# Exploring a minibinder for a Streptomyces DUF721 protein

The target is a DUF721 domain-containing protein from Streptomyces, possibly just one domain of it.

Target sequence: MGGVMGRWPQIVGDDLANHCVPLRYDEDPAARVLTVSCDSTAWATQLRLLAPQLVARLNADLGQGTVRMIKVVGPGARSAGSGRCGRPAARGPATPTAEALLSPGR

Starting minibinder, 68 residues: SRIEKMIEEIEELARKNPKLREYAEIFDIAVDFILKTGKEQGLSEEEVEKKVEKSHEAILAQIEEALN

The predicted pose of the binder on its target:
């Protein structure tokens, strides 16, 4: 699950974490894209504006070069990166770990 | 301050129309994040204010869309 998923509320703050949750992190060195789902279009718009500061804060906590960019998706886009183009034959997915948003105290 | 006036403007709109409370909450949280990260990252007051202004403009556009 990577350090980003386990430390999300501590890094972004509880307020933001209540409205935006990380869906996946592409660890490929050429990608390093964190996909984040937001509660509403309004939240998605704001998060896109906050992305540079958010990337800087993530990298300060997790190590420089960890996150290159943040991809923001709106409500209900839980499978936005399905990659249907050029659909491959069925393959067994890795066991998905549904890492729920951690909610430690501030 | 100018940031405080932007916050008050959105809060006044939300007071008049409860449908807009979501937007006031979003802007409050965004401003807090910009201020905290700006301090941590050494951003100038001008740069911080510019980021708050962009967030404010986006919230107002969302409010206008919601009222149409």
């Amino acid at each position: 699950m990577g350090g980003v998923m386990g430390r999300w509320p501590q890094i972004v703050g509880d307020d933001l974490a209540n409205h935006c949750v990380p869906l996946r992190y592409d660890e490929d060195p050429a990608a390093r894209v964190l996909t984040v789902s937001c509660d509403s279009t309004a939240w998605a718009t704001q998060l896109r504006l906050l992305a540079p500061q958010l990337v800087a804060r993530l990298n300060a906590d997790l190590g420089q070069g960890t996150v290159r960019m943040i991809k923001v998706v709106g409500p209900g886009a839980r499978s936005a990166g399905s990659g249907r183009c050029g659909r491959p034959a069925a393959r067994g997915p890795a066991t998905p770990t549904a890492e729920a948003l951690l909610s430690p105290g501030r | 301050s100018r940031i405080e006036k932007m916050i008050e403007e959105i809060e006044e709109l939300a007071r008049k129309n409860p449908k807009l409370r979501e937007y006031a909450e979003i802007f409050d949280i965004a401003v807090d994040f910009i201020l905290k990260t700006g301090k941590e990252q050494g951003l100038s007051e001008e740069e911080v204010e510019k980021k708050v202004e962009k967030s404010h403009e986006a919230i107002l556009a969302q409010i206008e869309e919601a009222l149409n």

The target's site is helical, with hydrophobic Val12, Leu16, Trp43, Leu50 and Leu54 among polar Asp15, Gln46, Gln53 and Arg57. The binder meets it with helices 2 and 3.

Nothing here is measured: structures and effects on binding alike are a model's predictions. Each design is built from, and compared with, the best design so far.

## Gln62Ser

What does a shorter side chain do in helix 3?

Result: Predicted affinity rises, and Ser62 is carried forward. Gln62 rests against target Ala42, which serine only grazes. Binder Ile26 and Ile59 also lose packing, so contacts alone don't explain the gain; relief of crowding might.

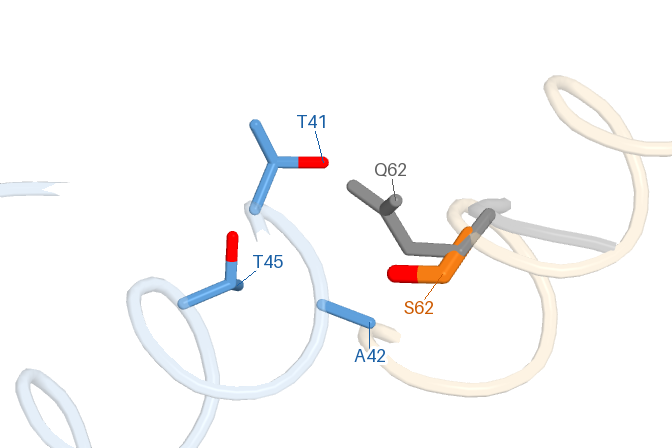
Gln62Ser near target Thr41, Ala42 and Thr45, with the old side chain gray, the new orange and target residues blue. Each close-up shows one of several predicted models, with close polar atoms joined by dashes; only those that persist from model to model count as bonds in the text.

## Tyr23His + Ala30Val + Asp32Asn

How do these helix 2 substitutions fare?

Result: Predicted affinity holds level, and they are not kept. Val30 nestles against target Trp43, Gln46 and Leu50, but His23 loosens tyrosine's contact with target Ala42. The effects may cancel.

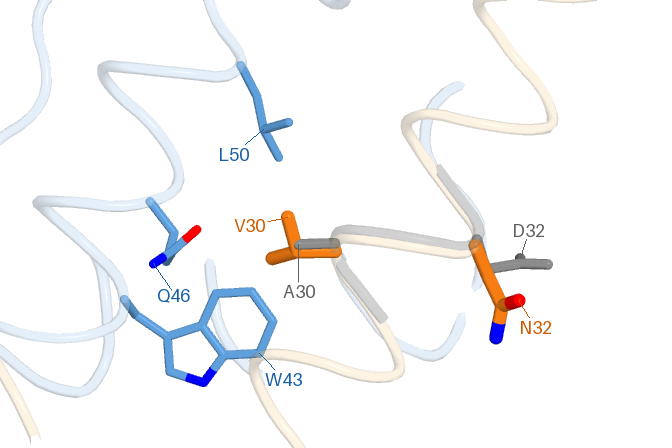
Ala30Val and Asp32Asn with target Trp43, Gln46 and Leu50.

## Lys16Arg + Lys36Ser + Thr37Ala

What if helices 1 and 2 change together?

Result: The modelled interaction is about the same, so nothing carries forward. Ser36 gains a hydrogen bond to target Arg57, while Ala37 loses that residue but keeps target Gln53. Position 16 makes no lasting contact.

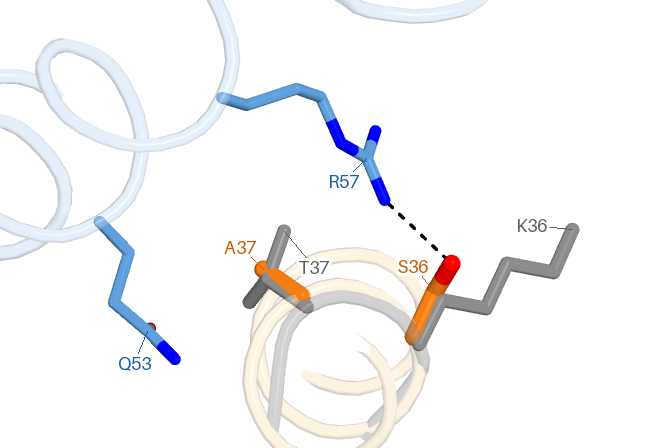
Thr37Ala and Lys36Ser with target Gln53 and Arg57.

## Glu25Ala + Ile29Thr + Asp32Asn

What if helix 2 gives up two acids and an isoleucine?

Result: Predicted affinity falls. Positions 25 and 32 stay clear of the target, while Thr29 keeps target Asp15 and Trp43 and adds Leu16. A hydroxyl may suit this partly hydrophobic spot poorly, though its effect isn't isolated.

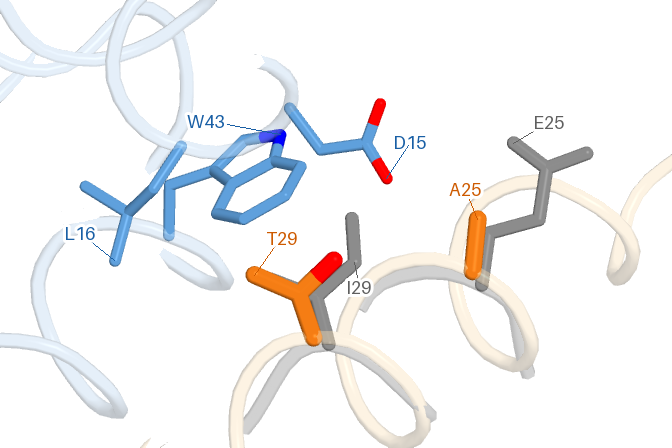
Ile29Thr and Glu25Ala with target Asp15, Leu16 and Trp43.

## Glu45Arg

Does reversing this helix 3 charge matter?

Result: Predicted binding hardly moves, and Glu45 stays. Neither side chain holds a target contact, which probably explains the indifference.

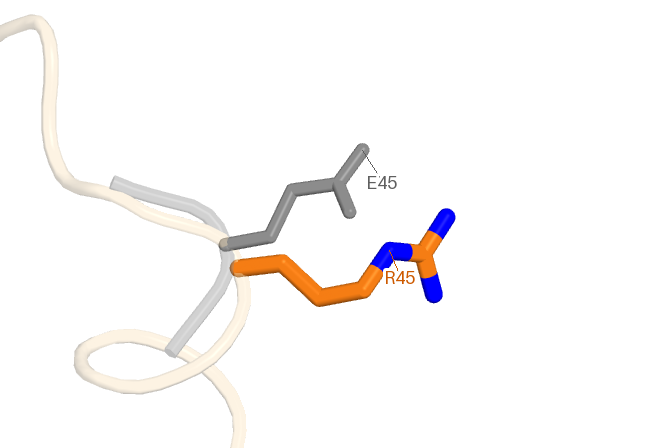
Glu45Arg, with no target residue close enough to draw.

## Ile59Tyr

How does an aromatic ring fare in helix 3?

Result: The modelled interaction gets much weaker. Isoleucine skims target Gln46, whereas tyrosine presses on Thr45, Gln46 and Leu49. Meanwhile, binder Thr37 and Gln41 release target Gln53, suggesting that bulk here pries open another part of the interface.

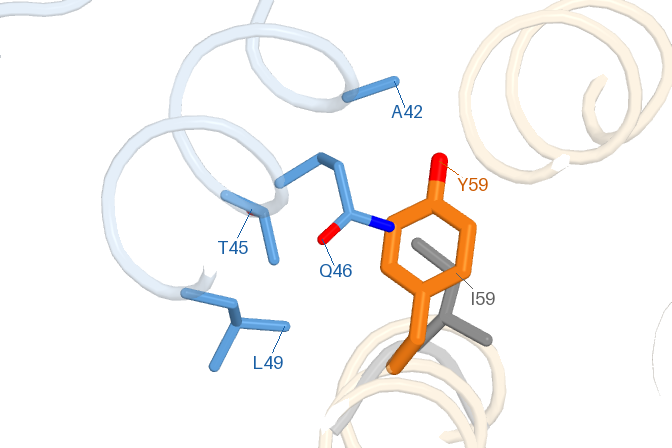
Ile59Tyr with target Thr45, Gln46 and Leu49, the old binder overlaid on the new pose.

## Thr37Ser

What does removing a methyl group from helix 2 do?

Result: There is no clear predicted change, and Thr37 stays. Serine gives up packing against target Arg57 but hydrogen-bonds to target Gln53, apparently an even trade.

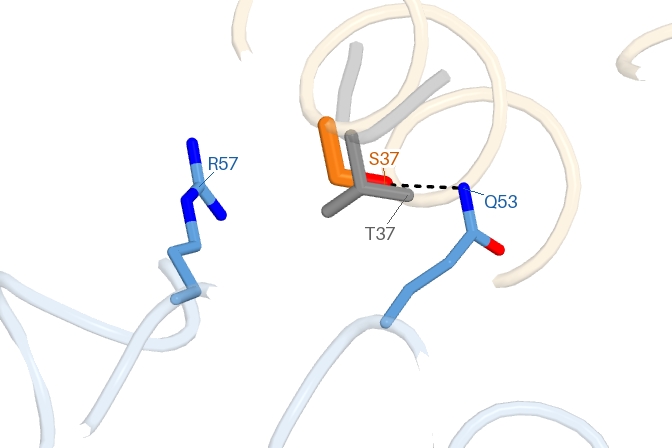
Thr37Ser with target Gln53 and Arg57.

## Thr37Trp

And tryptophan at the same position?

Result: Predicted affinity falls sharply. Trp37 touches target Gln53 but not Arg57, and binder Gln41 loses its packing and hydrogen bond to that glutamine. Since alanine and serine are tolerated, size is the likely problem.

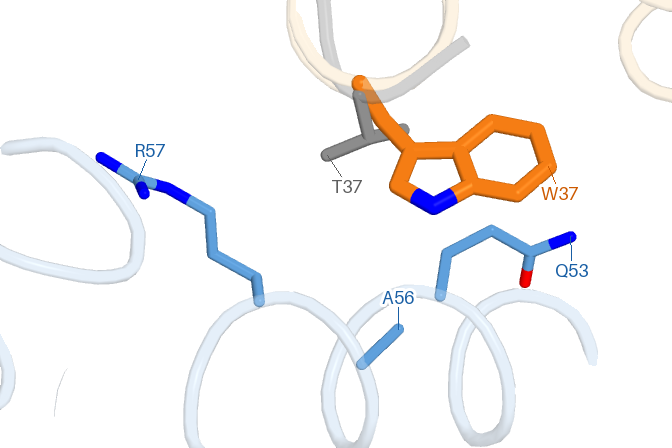
Thr37Trp with target Gln53, Ala56 and Arg57.

## Ser62Leu

What happens with leucine at this helix 3 position?

Result: The predicted loss is large. Leucine restores packing against target Ala42, and binder Ile26 and Ile59 regain their starting contacts. Glutamine and leucine both trail serine, suggesting that this spot prefers a small residue.

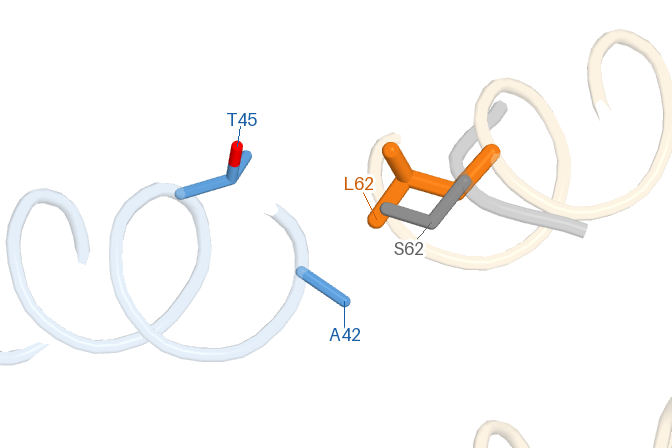
Ser62Leu with target Ala42 and Thr45.

## Ala30Glu + Gln41Glu + Lys51Ala

What if helices 2 and 3 become more negative?

Result: By the model, this design is far less likely to bind. Glu41 loses glutamine's hydrogen bond to the target Gln53 backbone, plausibly because a carboxylate cannot donate one. Ala51 hardly reaches that residue, and Glu30 puts charge against hydrophobic target Leu50. Any could contribute.

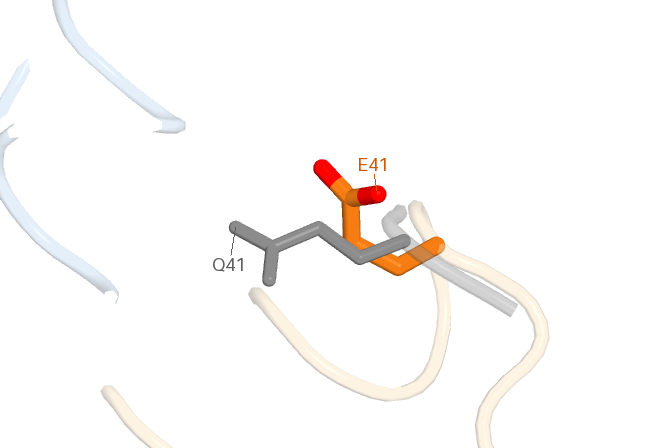
Gln41Glu, the old binder overlaid on the new pose, with no target residue close enough to draw.

## Ile26Thr + Asp28Leu + Ala30Val

What comes of rearranging polarity along helix 2?

Result: The modelled interaction gets stronger, making this the best design so far. Thr26 trades packing against target Gln46 for a hydrogen bond to Trp43. Val30 fills space beside target Trp43, Gln46 and Leu50, while Leu28 has no lasting contact. All three carry forward, and the credit cannot be divided.

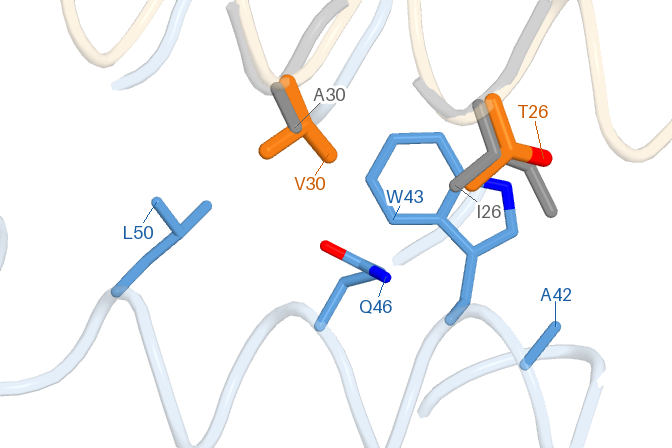
Ile26Thr and Ala30Val with target Trp43, Gln46 and Leu50.

## Glu40Arg + Lys54Tyr + Ile59Met

How does a helix 2 charge reversal combine with two helix 3 substitutions?

Result: Predicted affinity drops. Arg40 replaces a salt bridge to target Arg57 with neighboring positive charges, a plausible cost. Met59 also leans on target Gln46, and binder Gln41 loses its hydrogen bond.

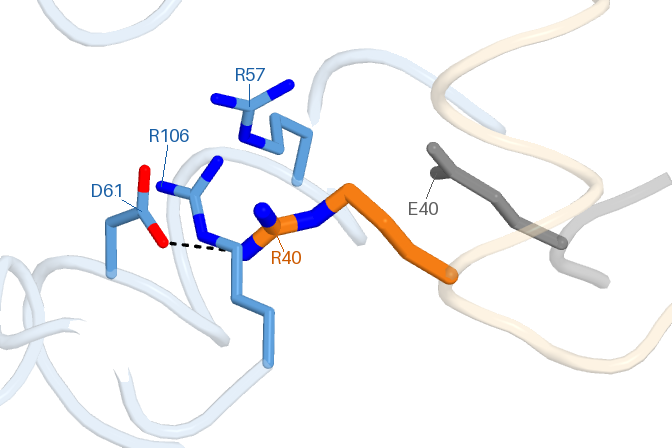
Glu40Arg with target Arg57, Asp61 and Arg106.

## Ile29Tyr

How does helix 2 respond to tyrosine here?

Result: A large predicted loss follows. Tyr29 hydrogen-bonds to the target Val12 backbone, but the binder shifts. Its Thr26 hydrogen bond and Val30 packing with target Trp43 both disappear, so the ring may be too big.

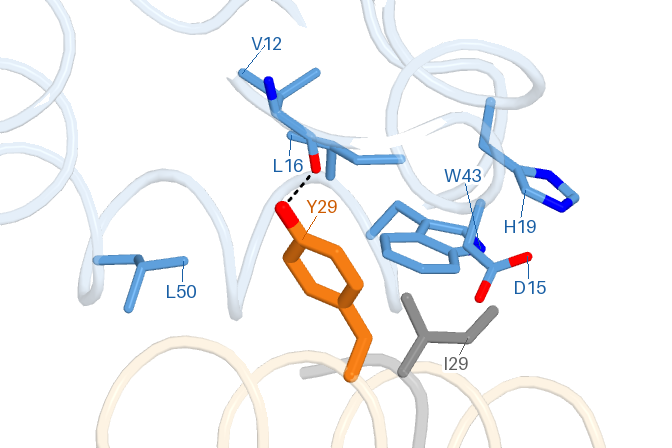
Ile29Tyr with target Val12, Leu16 and Trp43.

## Thr26Leu + Ile29Asp + Lys54Val

What if two helix 2 positions swap polarity, alongside a helix 3 valine?

Result: The model finds binding far less likely. It cannot place the binder reliably, so new contacts are unknown. Leucine cannot make threonine's hydrogen bond to target Trp43, and Asp29 might repel target Asp15.

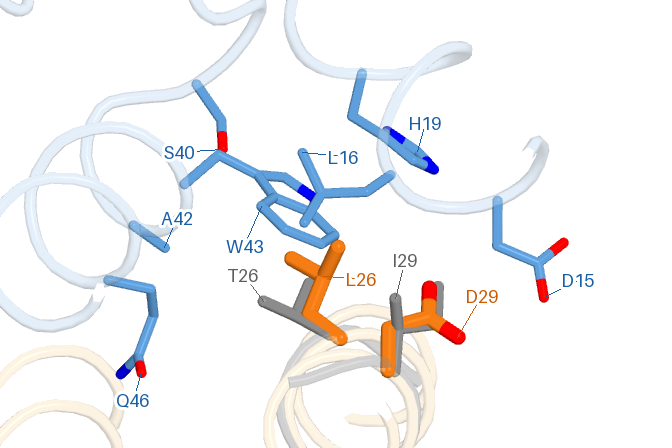
Thr26Leu and Ile29Asp overlaid on the earlier pose, with target Asp15, Leu16 and Trp43.

## Glu40Gln

What does neutralizing this helix 2 acid do?

Result: Predicted affinity is essentially unchanged, and Glu40 stays. A hydrogen bond replaces the salt bridge to target Arg57, suggesting that a neutral polar partner suffices.

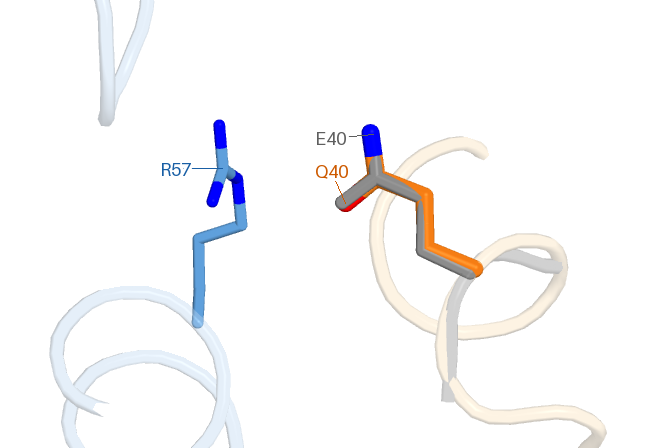
Glu40Gln with target Arg57, the old binder overlaid on the new pose.

## Glu40Asp + Lys51Thr + Ile59Leu

How do these substitutions across helices 2 and 3 fare?

Result: The modelled interaction weakens. The shorter Asp40 and Thr51 scarcely reach target Arg57 and Gln53, respectively, and binder Gln41 loses its hydrogen bond. Leu59, like isoleucine, only brushes target Gln46. Lost reach is a plausible cause.

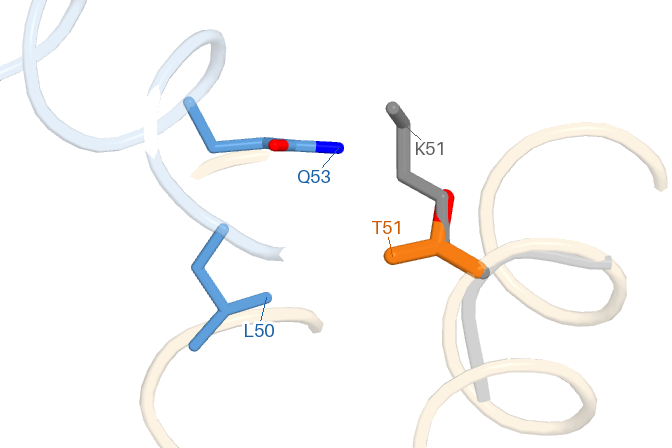
Lys51Thr with target Leu50 and Gln53.

## Tyr23Asp + Lys54Met + Ala58Gly

What about an acid in helix 2, with methionine and glycine in helix 3?

Result: This is a predicted loss. Met54 gains packing against target Leu49, but Asp23 largely lets go of target Ala42. Flexible glycine may also destabilize the helix.

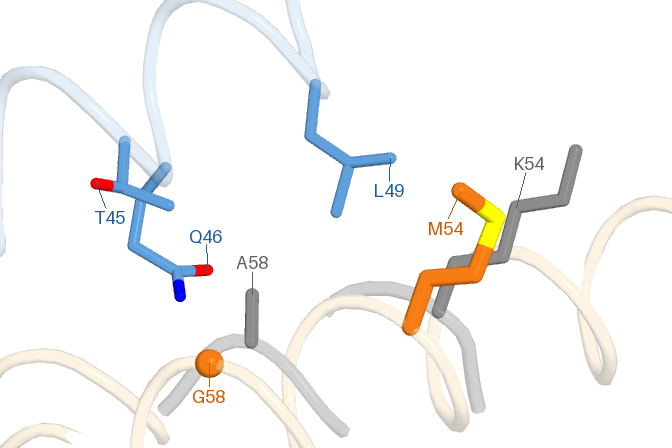
Ala58Gly and Lys54Met with target Thr45, Gln46 and Leu49.

## Phe33Leu + Glu40Lys + Lys51Gly

What do two smaller residues and a charge reversal do to helices 2 and 3?

Result: Predicted affinity falls steeply. Leu33 misses target Val12 and Leu16, which phenylalanine covers. Lys40 forfeits the salt bridge, and Gly51 loses target Gln53. These losses come together, so none takes sole blame.

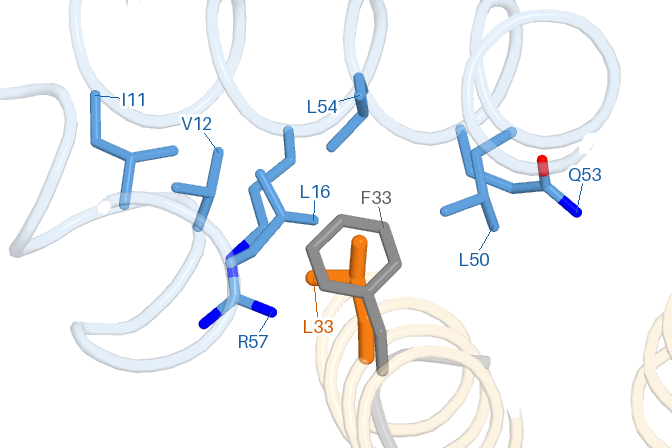
Phe33Leu with target Val12, Leu16, Leu50 and Leu54.

## Tyr23Trp

What does a larger ring do at this helix 2 position?

Result: The modelled interaction gets weaker. Tryptophan lies against target Leu102 instead of Ala42, perhaps because it fits tyrosine's place poorly.

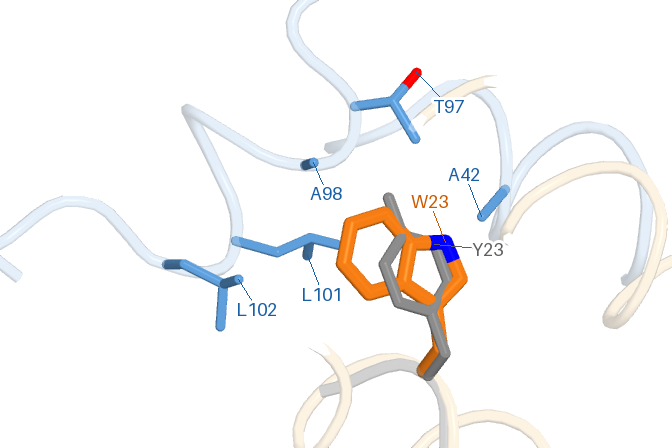
Tyr23Trp with target Ala42 and Leu102, the old binder overlaid on the new pose.

## The final design

The best design overall is Ile26Thr + Asp28Leu + Ala30Val + Gln62Ser. It shows a large predicted gain over the start, and its interface is modelled with confidence.

Final sequence: SRIEKMIEEIEELARKNPKLREYAETFLIVVDFILKTGKEQGLSEEEVEKKVEKSHEAILASIEEALN

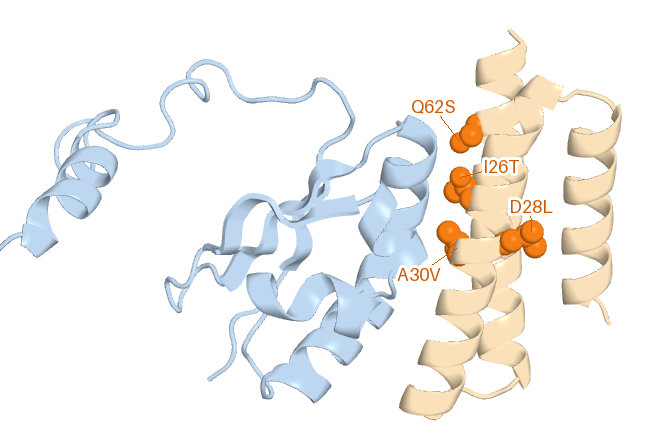
The final complex, target pale blue and binder pale orange, with side chains that differ from the start as orange spheres.

## What this target wants

The predictions favor a hydrophobic center on binder helix 2: Ile29, Val30, Phe33 and Ile34 together cover target Val12, Leu16, Trp43, Leu50 and Leu54. Beside it, binder Tyr23 meets target Ala42, and Thr26 offers a hydrogen bond to target Trp43.

They also favor polar side chains with enough reach: glutamate or glutamine at binder position 40 for target Arg57, and binder Gln41 and Lys51 for target Gln53. The Gln41 hydrogen bond disappears in many designs with predicted losses. Binder Ser55, never varied, hydrogen-bonds to target Gln46. Binder positions 37 and 62 do best small.

By the model, the things to avoid are large rings at binder positions 29, 37 and 59, tryptophan at 23 and leucine at 62. Combined substitutions also argue, less directly, against acids at 29, 30 or 41 and positive charge at 40. Extra contact at one position can cost established contacts elsewhere.